Changing a minibinder against RNA polymerase subunit sigma-70

The target was RNA polymerase subunit sigma-70, possibly a single domain of it.

Target sequence: MTEEQKIKIRRMRLDGNGYKHIASTLILPLSTVKSYCKRNGLVGVGPVVAMNNDVSVQLGLICRNCGKRLKHTAGKKRKVFCSDKCRKQYWNLHNGGKV

Starting minibinder: MNEEDLNLTREEAEELLALMREQLEFIIEIGKRGEPWESEEAWQAAIDYTREIISLLERYLRRLDS

All structures and binding outcomes here were predicted by computer, and none was measured experimentally.

Round 1 changed the binder at L16H and A42N. L16, in helix 1, lay against target V55, Q58 and L59, while A42, in helix 2, only grazed target Y19 and V43. Predicted affinity increased, and this became the working design. H16 kept the contacts with V55 and L59 and hydrogen-bonded to Q58. N42 hydrogen-bonded to Y19 and the backbone of G44, although binder Q23 lost its bond to the backbone of target V48. Both new side chains probably suited spots where polar groups were within reach, but their shares of the gain could not be separated.

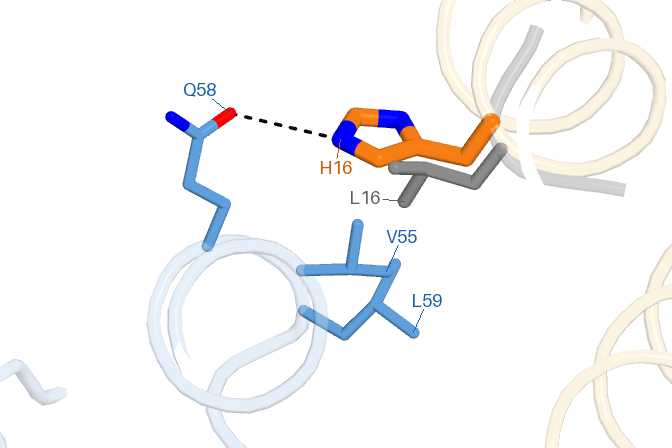
L16H beside target V55, Q58 and L59, with the old side chain gray, the new one orange and target residues blue. Only one of the repeated predictions is pictured each time, with dashes for its possible hydrogen bonds; the text counts only contacts that most of the models share.

Round 2 combined M1L, Q23N, I30L and I53V. Binder M1 touched target L61 and Q23 rested on M51. I30 skimmed target V45, and I53 lay loosely near N52, V55, S56 and L59. Predicted binding was reduced. The complex could not be modelled with confidence, so new contacts were unknown. Shortening Q23 and I53 may have loosened the fit.

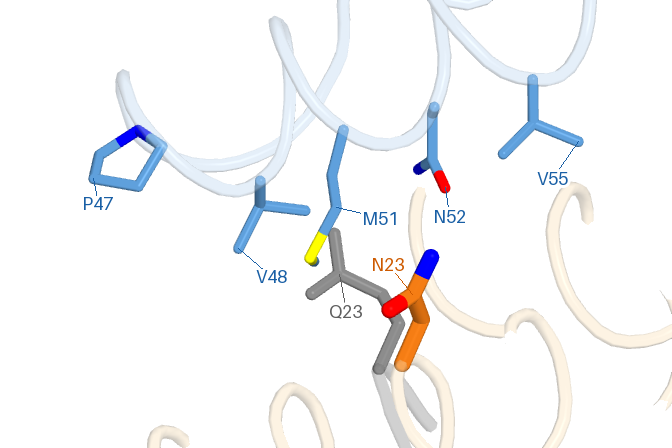
Q23N near target V48, M51 and N52.

Round 3 tried E38Y and Y49H. In the binder's loop between helices, E38 formed a salt bridge with target R13 and a hydrogen bond to the backbone of Y19. Y49, in helix 2, lay on target N52 and hydrogen-bonded to S56. The result was a large predicted loss, with no dependable structure. Giving up both sets of polar contacts together may have been too costly in this design.

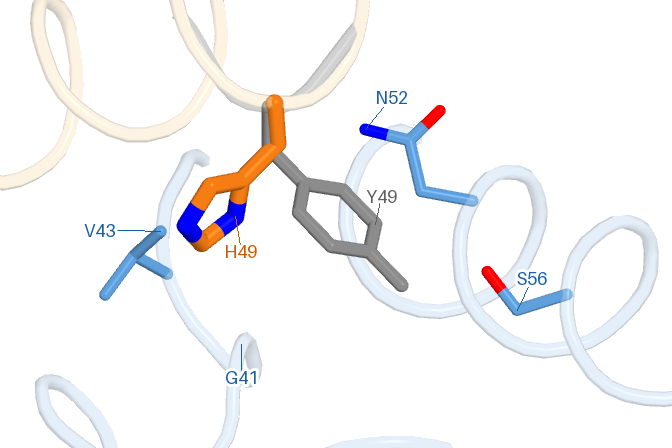
Y49H overlaid on the earlier pose, near target G41, N52 and S56.

Round 4 paired Y49H with I27L. Binder I27, in helix 1, sat against target V48, and Y49 met N52 and S56 as before. Predicted affinity decreased sharply, and the binder's placement was uncertain. Y49H was common to this round and the previous one, but it had not been tested alone and could not be assigned the loss.

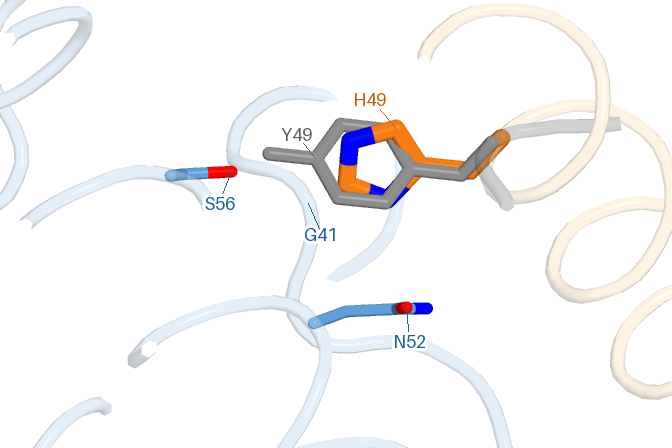
Y49H beside target G41, N52 and S56.

In round 5 the changes were M20L and W37L. Binder M20 reached from helix 1 to target V55, and the loop residue W37 covered V45. The pair was predicted to be deleterious and gave no reliable pose. Leucine is hydrophobic too, but it lacks methionine's reach and tryptophan's broad face, so shape may have mattered.

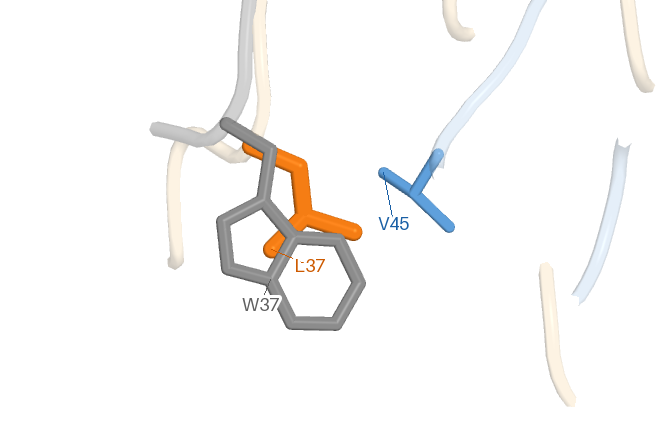
W37L superimposed on the earlier pose, next to target V45.

Round 6 introduced M1Q, N7D, L8M and H16F. In the binder's N-terminal loop, M1 touched target L61, N7 made a backbone hydrogen bond with R78, and L8 met L59. H16 lay on target V55 and L59 and bonded to Q58. The set was computed to be unfavorable. No trustworthy structure emerged, but phenylalanine cannot form histidine's hydrogen bond, which was one possible cost.

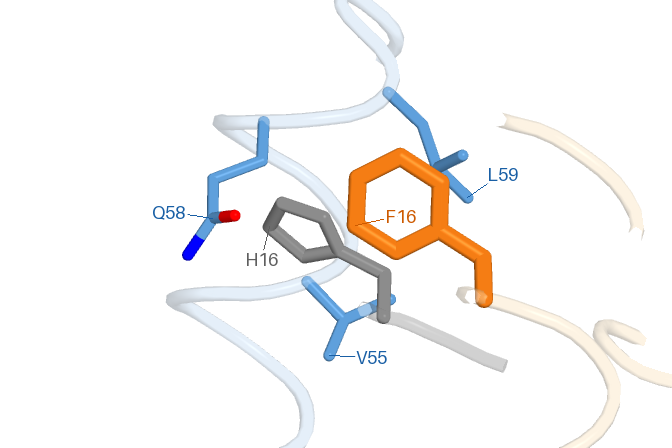
H16F beside target V55, Q58 and L59.

Round 7 made M20Q, Q23I, Y49E and L56K. These binder residues had contacted target V55, M51, the N52 and S56 pair, and L61, respectively. Predicted binding was greatly reduced, and the docking was left unresolved. Polar or charged groups at 20 and 56 would have faced hydrophobic side chains, a plausible mismatch.

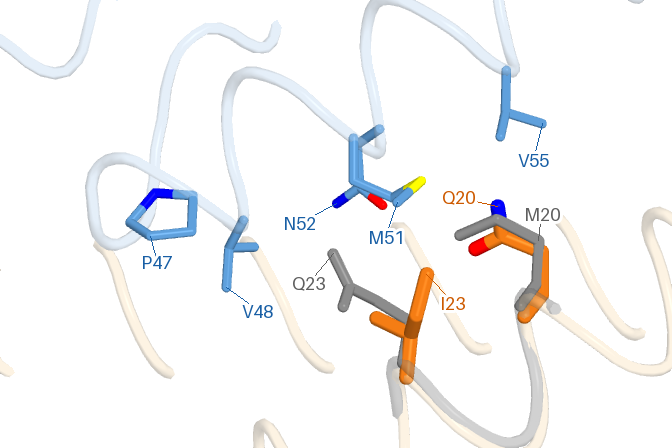
Q23I and M20Q placed on the earlier pose, near target V48, M51, N52 and V55.

Round 8 altered helix 2 with A46K and L57P. Binder A46 sat against target V43, and L57 against L59. A large predicted loss followed, without a credible pose. Lysine may have been too long for the space at 46, and proline, which lacks a backbone amide hydrogen, could have disrupted the helix.

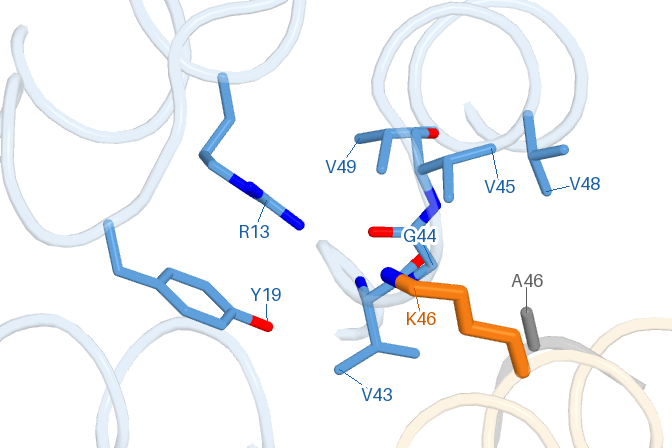
A46K overlaid on the earlier pose, near target V43, G44, V45 and V48.

Round 9 tested L19Y and L56Y. Binder L19, in helix 1, touched target M51, and L56, in helix 2, touched L61. Predicted affinity decreased steeply. The model settled on no clear arrangement, though the larger, rigid rings might have crowded sites that accommodated leucine.

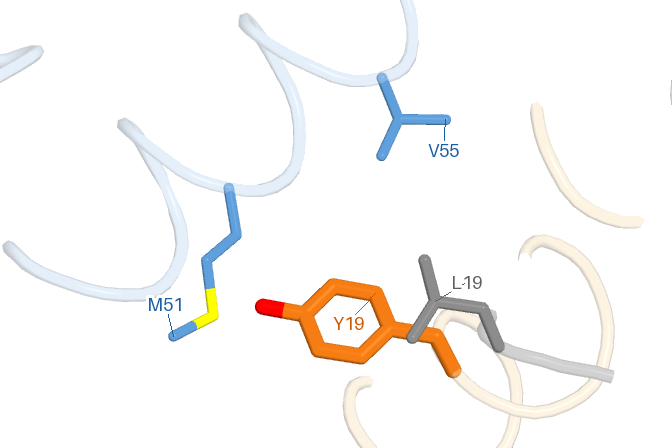
Binder L19Y beside target M51 and V55.

Round 10 brought I30E and Y49E. Binder I30 had only a marginal contact with target V45, whereas Y49 engaged N52 and S56. The changes were predicted to be deleterious, and the pose was again unreliable. Glutamate is costly to bury without a partner, and neither position had been contacting a positive target residue.

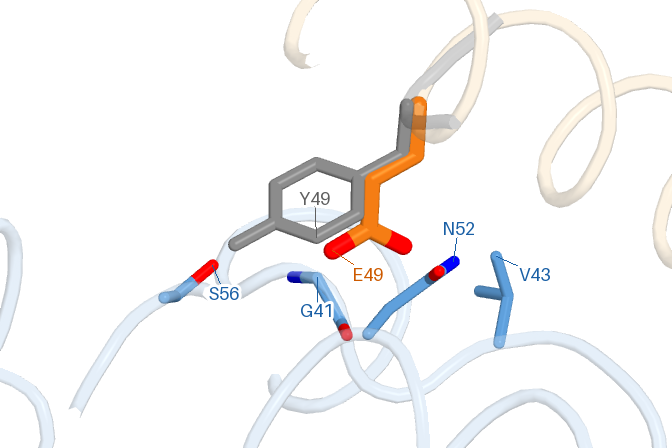
Y49E near target G41, V43, N52 and S56.

Round 11 combined E3D, E4K, A46S and Y49H. Binder E3 and E4, in the N-terminal loop, had no lasting target contacts. A46 touched target V43, and Y49 met N52 and S56. Predicted binding was improved, and all these changes entered the working design. D3 and K4 still had no stable contacts. S46 hydrogen-bonded to the backbone of target V45 and lay against V48, while H49 rested on G41 and N52. Binder I53 settled onto target N52, but H16, L19 and F26 lost contact with V55, M51 and V48, respectively. Serine's small hydroxyl may have anchored helix 2 in a position that suited histidine, though no change was isolated.

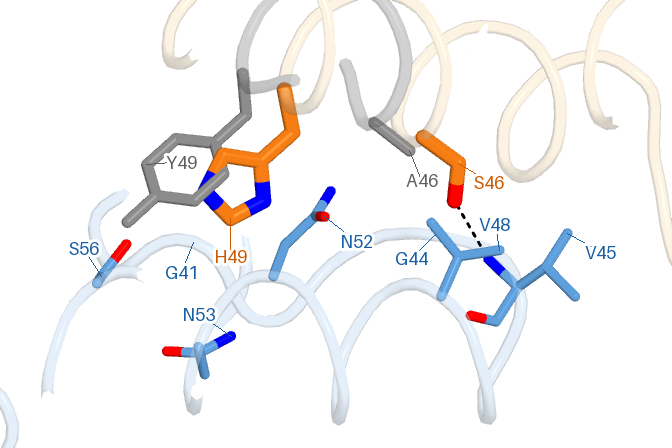
Y49H and A46S among target G41, V45, V48, N52 and S56.

Round 12 tried D5R, Q23R, S46A and I53V. Binder D5 brushed target L61, L70, K71 and H72. Q23 lay on target M51 and by now bonded to N52, S46 held the V45 backbone, and I53 touched N52. The combination was computed to be strongly unfavorable, with no convincing pose. Alanine removed the hydroxyl at 46, and arginine at 5 may have been repelled by target K71.

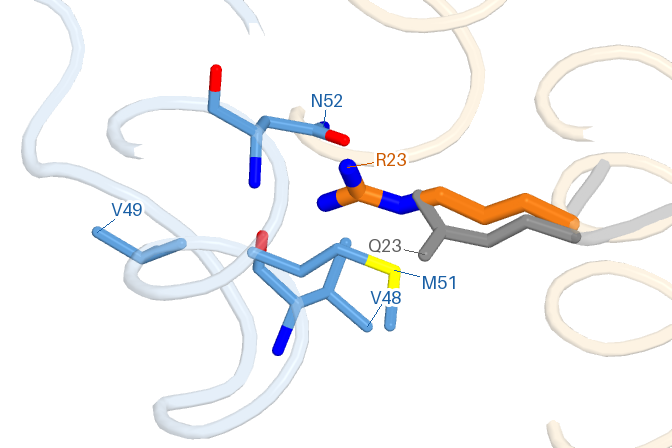
Q23R superimposed on the earlier pose, near target V48, M51 and N52.

Round 13 made M1I, N7V, I27A and A45I. Binder M1 only grazed the target around L61, and N7 touched H72 and made its backbone bond with R78. I27 lay on target V48, and A45, in helix 2, on V43. Predicted affinity decreased substantially. I1 touched L61, I45 stayed on V43, and V7 kept the backbone bond but lost H72. A27 scarcely reached V48, and binder H49 left target G41. Uncovering the hydrophobic V48 was a likely contributor, although the contacts did not clearly explain so large a loss.

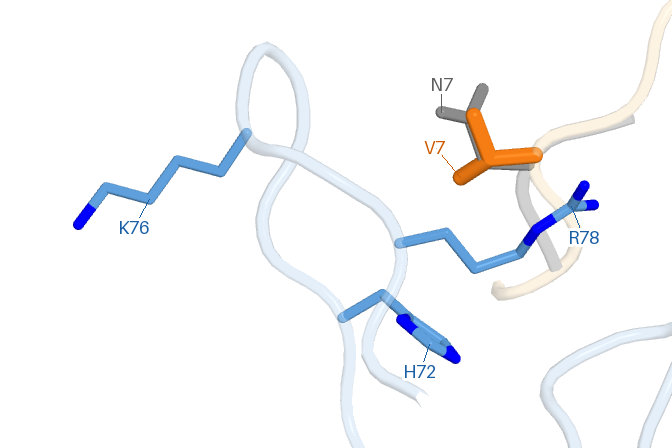
N7V beside target H72, K76 and R78.

Round 14 introduced H16K, Q23F, S46Q and H49E. Binder H16 met target Q58 and L59, Q23 met M51 and N52, S46 met V45 and V48, and H49 met G41 and N52. Predicted binding was much reduced, and no pose was dependable. Several hydrogen bonds were put at risk together, and glutamine may have been too large for position 46.

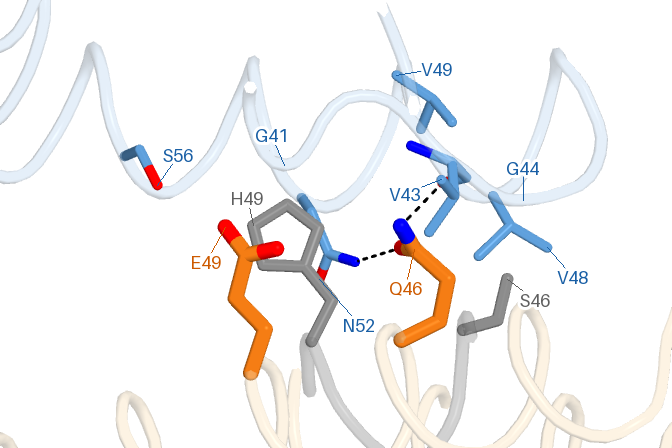
S46Q and H49E near target G41, G44, V48 and N52.

Round 15 consisted of M20I and N42K. Binder M20 lay on target V55, and N42 sat against G44. They produced a large predicted loss and an uncertain structure. Isoleucine branches close to the backbone and may have missed methionine's fit, while lysine would have brought a long, charged chain against the target loop.

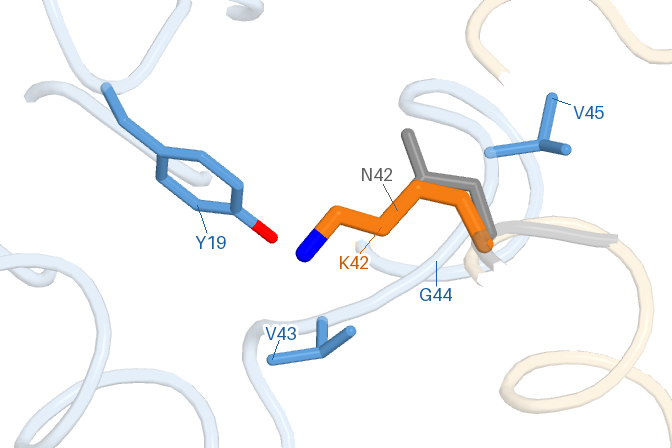
N42K placed on the earlier pose, near target Y19, V43, G44 and V45.

Round 16 changed helix 2 at N42Y and L57K. Binder N42 touched target G44, and L57 touched L59. The pair was predicted to be highly deleterious, and the binder could not be placed reliably. Tyrosine may have been too bulky beside the glycine, and lysine was probably a poor partner for the target's leucine.

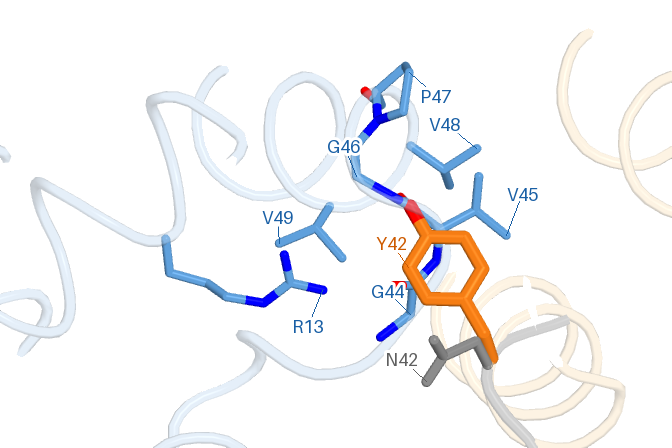
N42Y near target R13, G44, V45 and V48.

Round 17 combined S46E and I53V. Binder S46 bonded to the backbone of target V45 and touched V48, while I53 rested on N52. Predicted affinity decreased markedly, with no firm pose. Glutamate is larger than serine and cannot ordinarily donate a hydrogen bond, which may have hurt. However, I53V had accompanied a predicted loss every time it appeared and remained a possible cause.

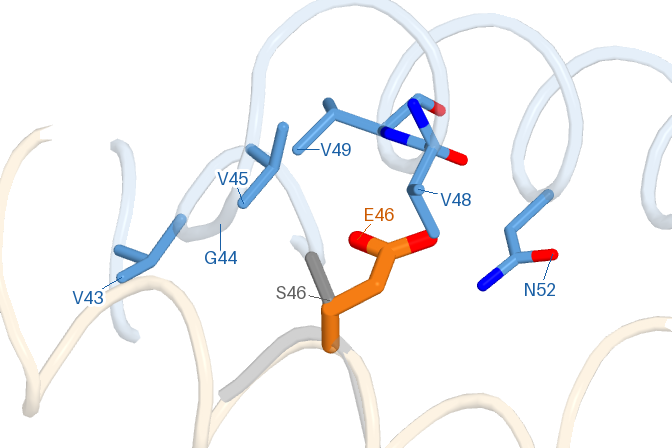
S46E overlaid on the earlier pose, near target G44, V45, V48 and N52.

Round 18 tried I27L and E38Y. Binder I27 lay on target V48, and E38 no longer had a persistent target contact. The outcome was a large predicted gain, and both changes were kept. L27 remained on V48, and Y38 lay against V45. Binder H16 regained target V55, Q23 reached V48 and S46 closed onto V45, while H49 lost G41. Tyrosine probably added hydrophobic cover without sacrificing a salt bridge, though its effect was not separated from that of L27. Each change had been part of a large predicted loss in round 3 or 4, suggesting that their value depended on the surrounding sequence.

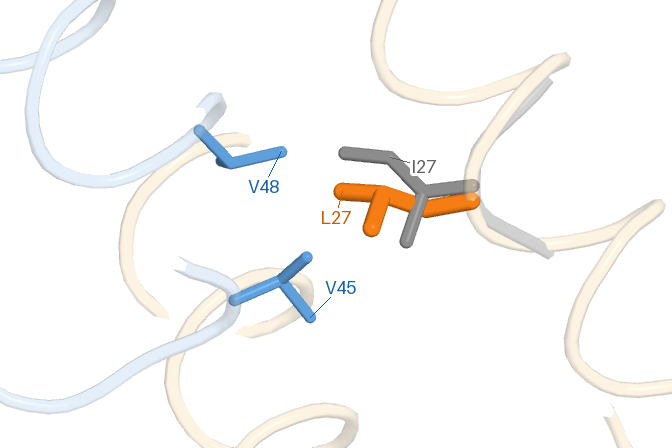
I27L beside target V45 and V48.

This was the best design overall, with a confidently modelled interface and much higher predicted affinity than the start. It carried E3D, E4K, L16H, I27L, E38Y, A42N, A46S and Y49H.

Final sequence: MNDKDLNLTREEAEEHLALMREQLEFLIEIGKRGEPWYSEENWQASIDHTREIISLLERYLRRLDS

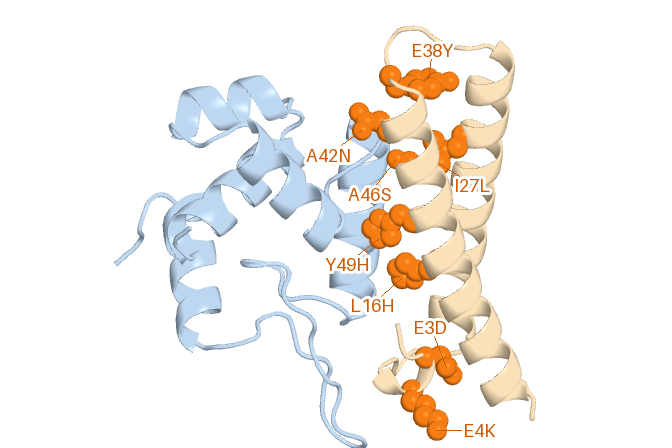
The whole final complex, with the target pale blue, the binder pale orange and side chains that differ from the start as orange spheres.

The predictions favored hydrophobic cover along the target's exposed valines and leucines. Binder W37 and Y38 supplied aromatic rings for target V45, L27 covered V48, and M20 covered V55. Binder L8 and L57 met target L59, M1 and L56 met L61, and L6 touched both.

Between those patches, the predictions favored mostly neutral polar side chains of suitable length. Binder H16 bonded to target Q58, Q23 and T50 to N52, N42 to Y19, and S46 to the V45 backbone. Binder H49 and I53 also rested on target N52, while N7 and a salt bridge from E12 held R78.

The predictions disfavored sets that put long or bulky residues at binder 42 or 46, glutamate at 49, or lysine at 56 or 57. The same held for proline in helix 2, shorter side chains at 27 or 53, and every tested replacement of M20 or Q23. Because changes always came in groups, these preferences remained inferences about combinations.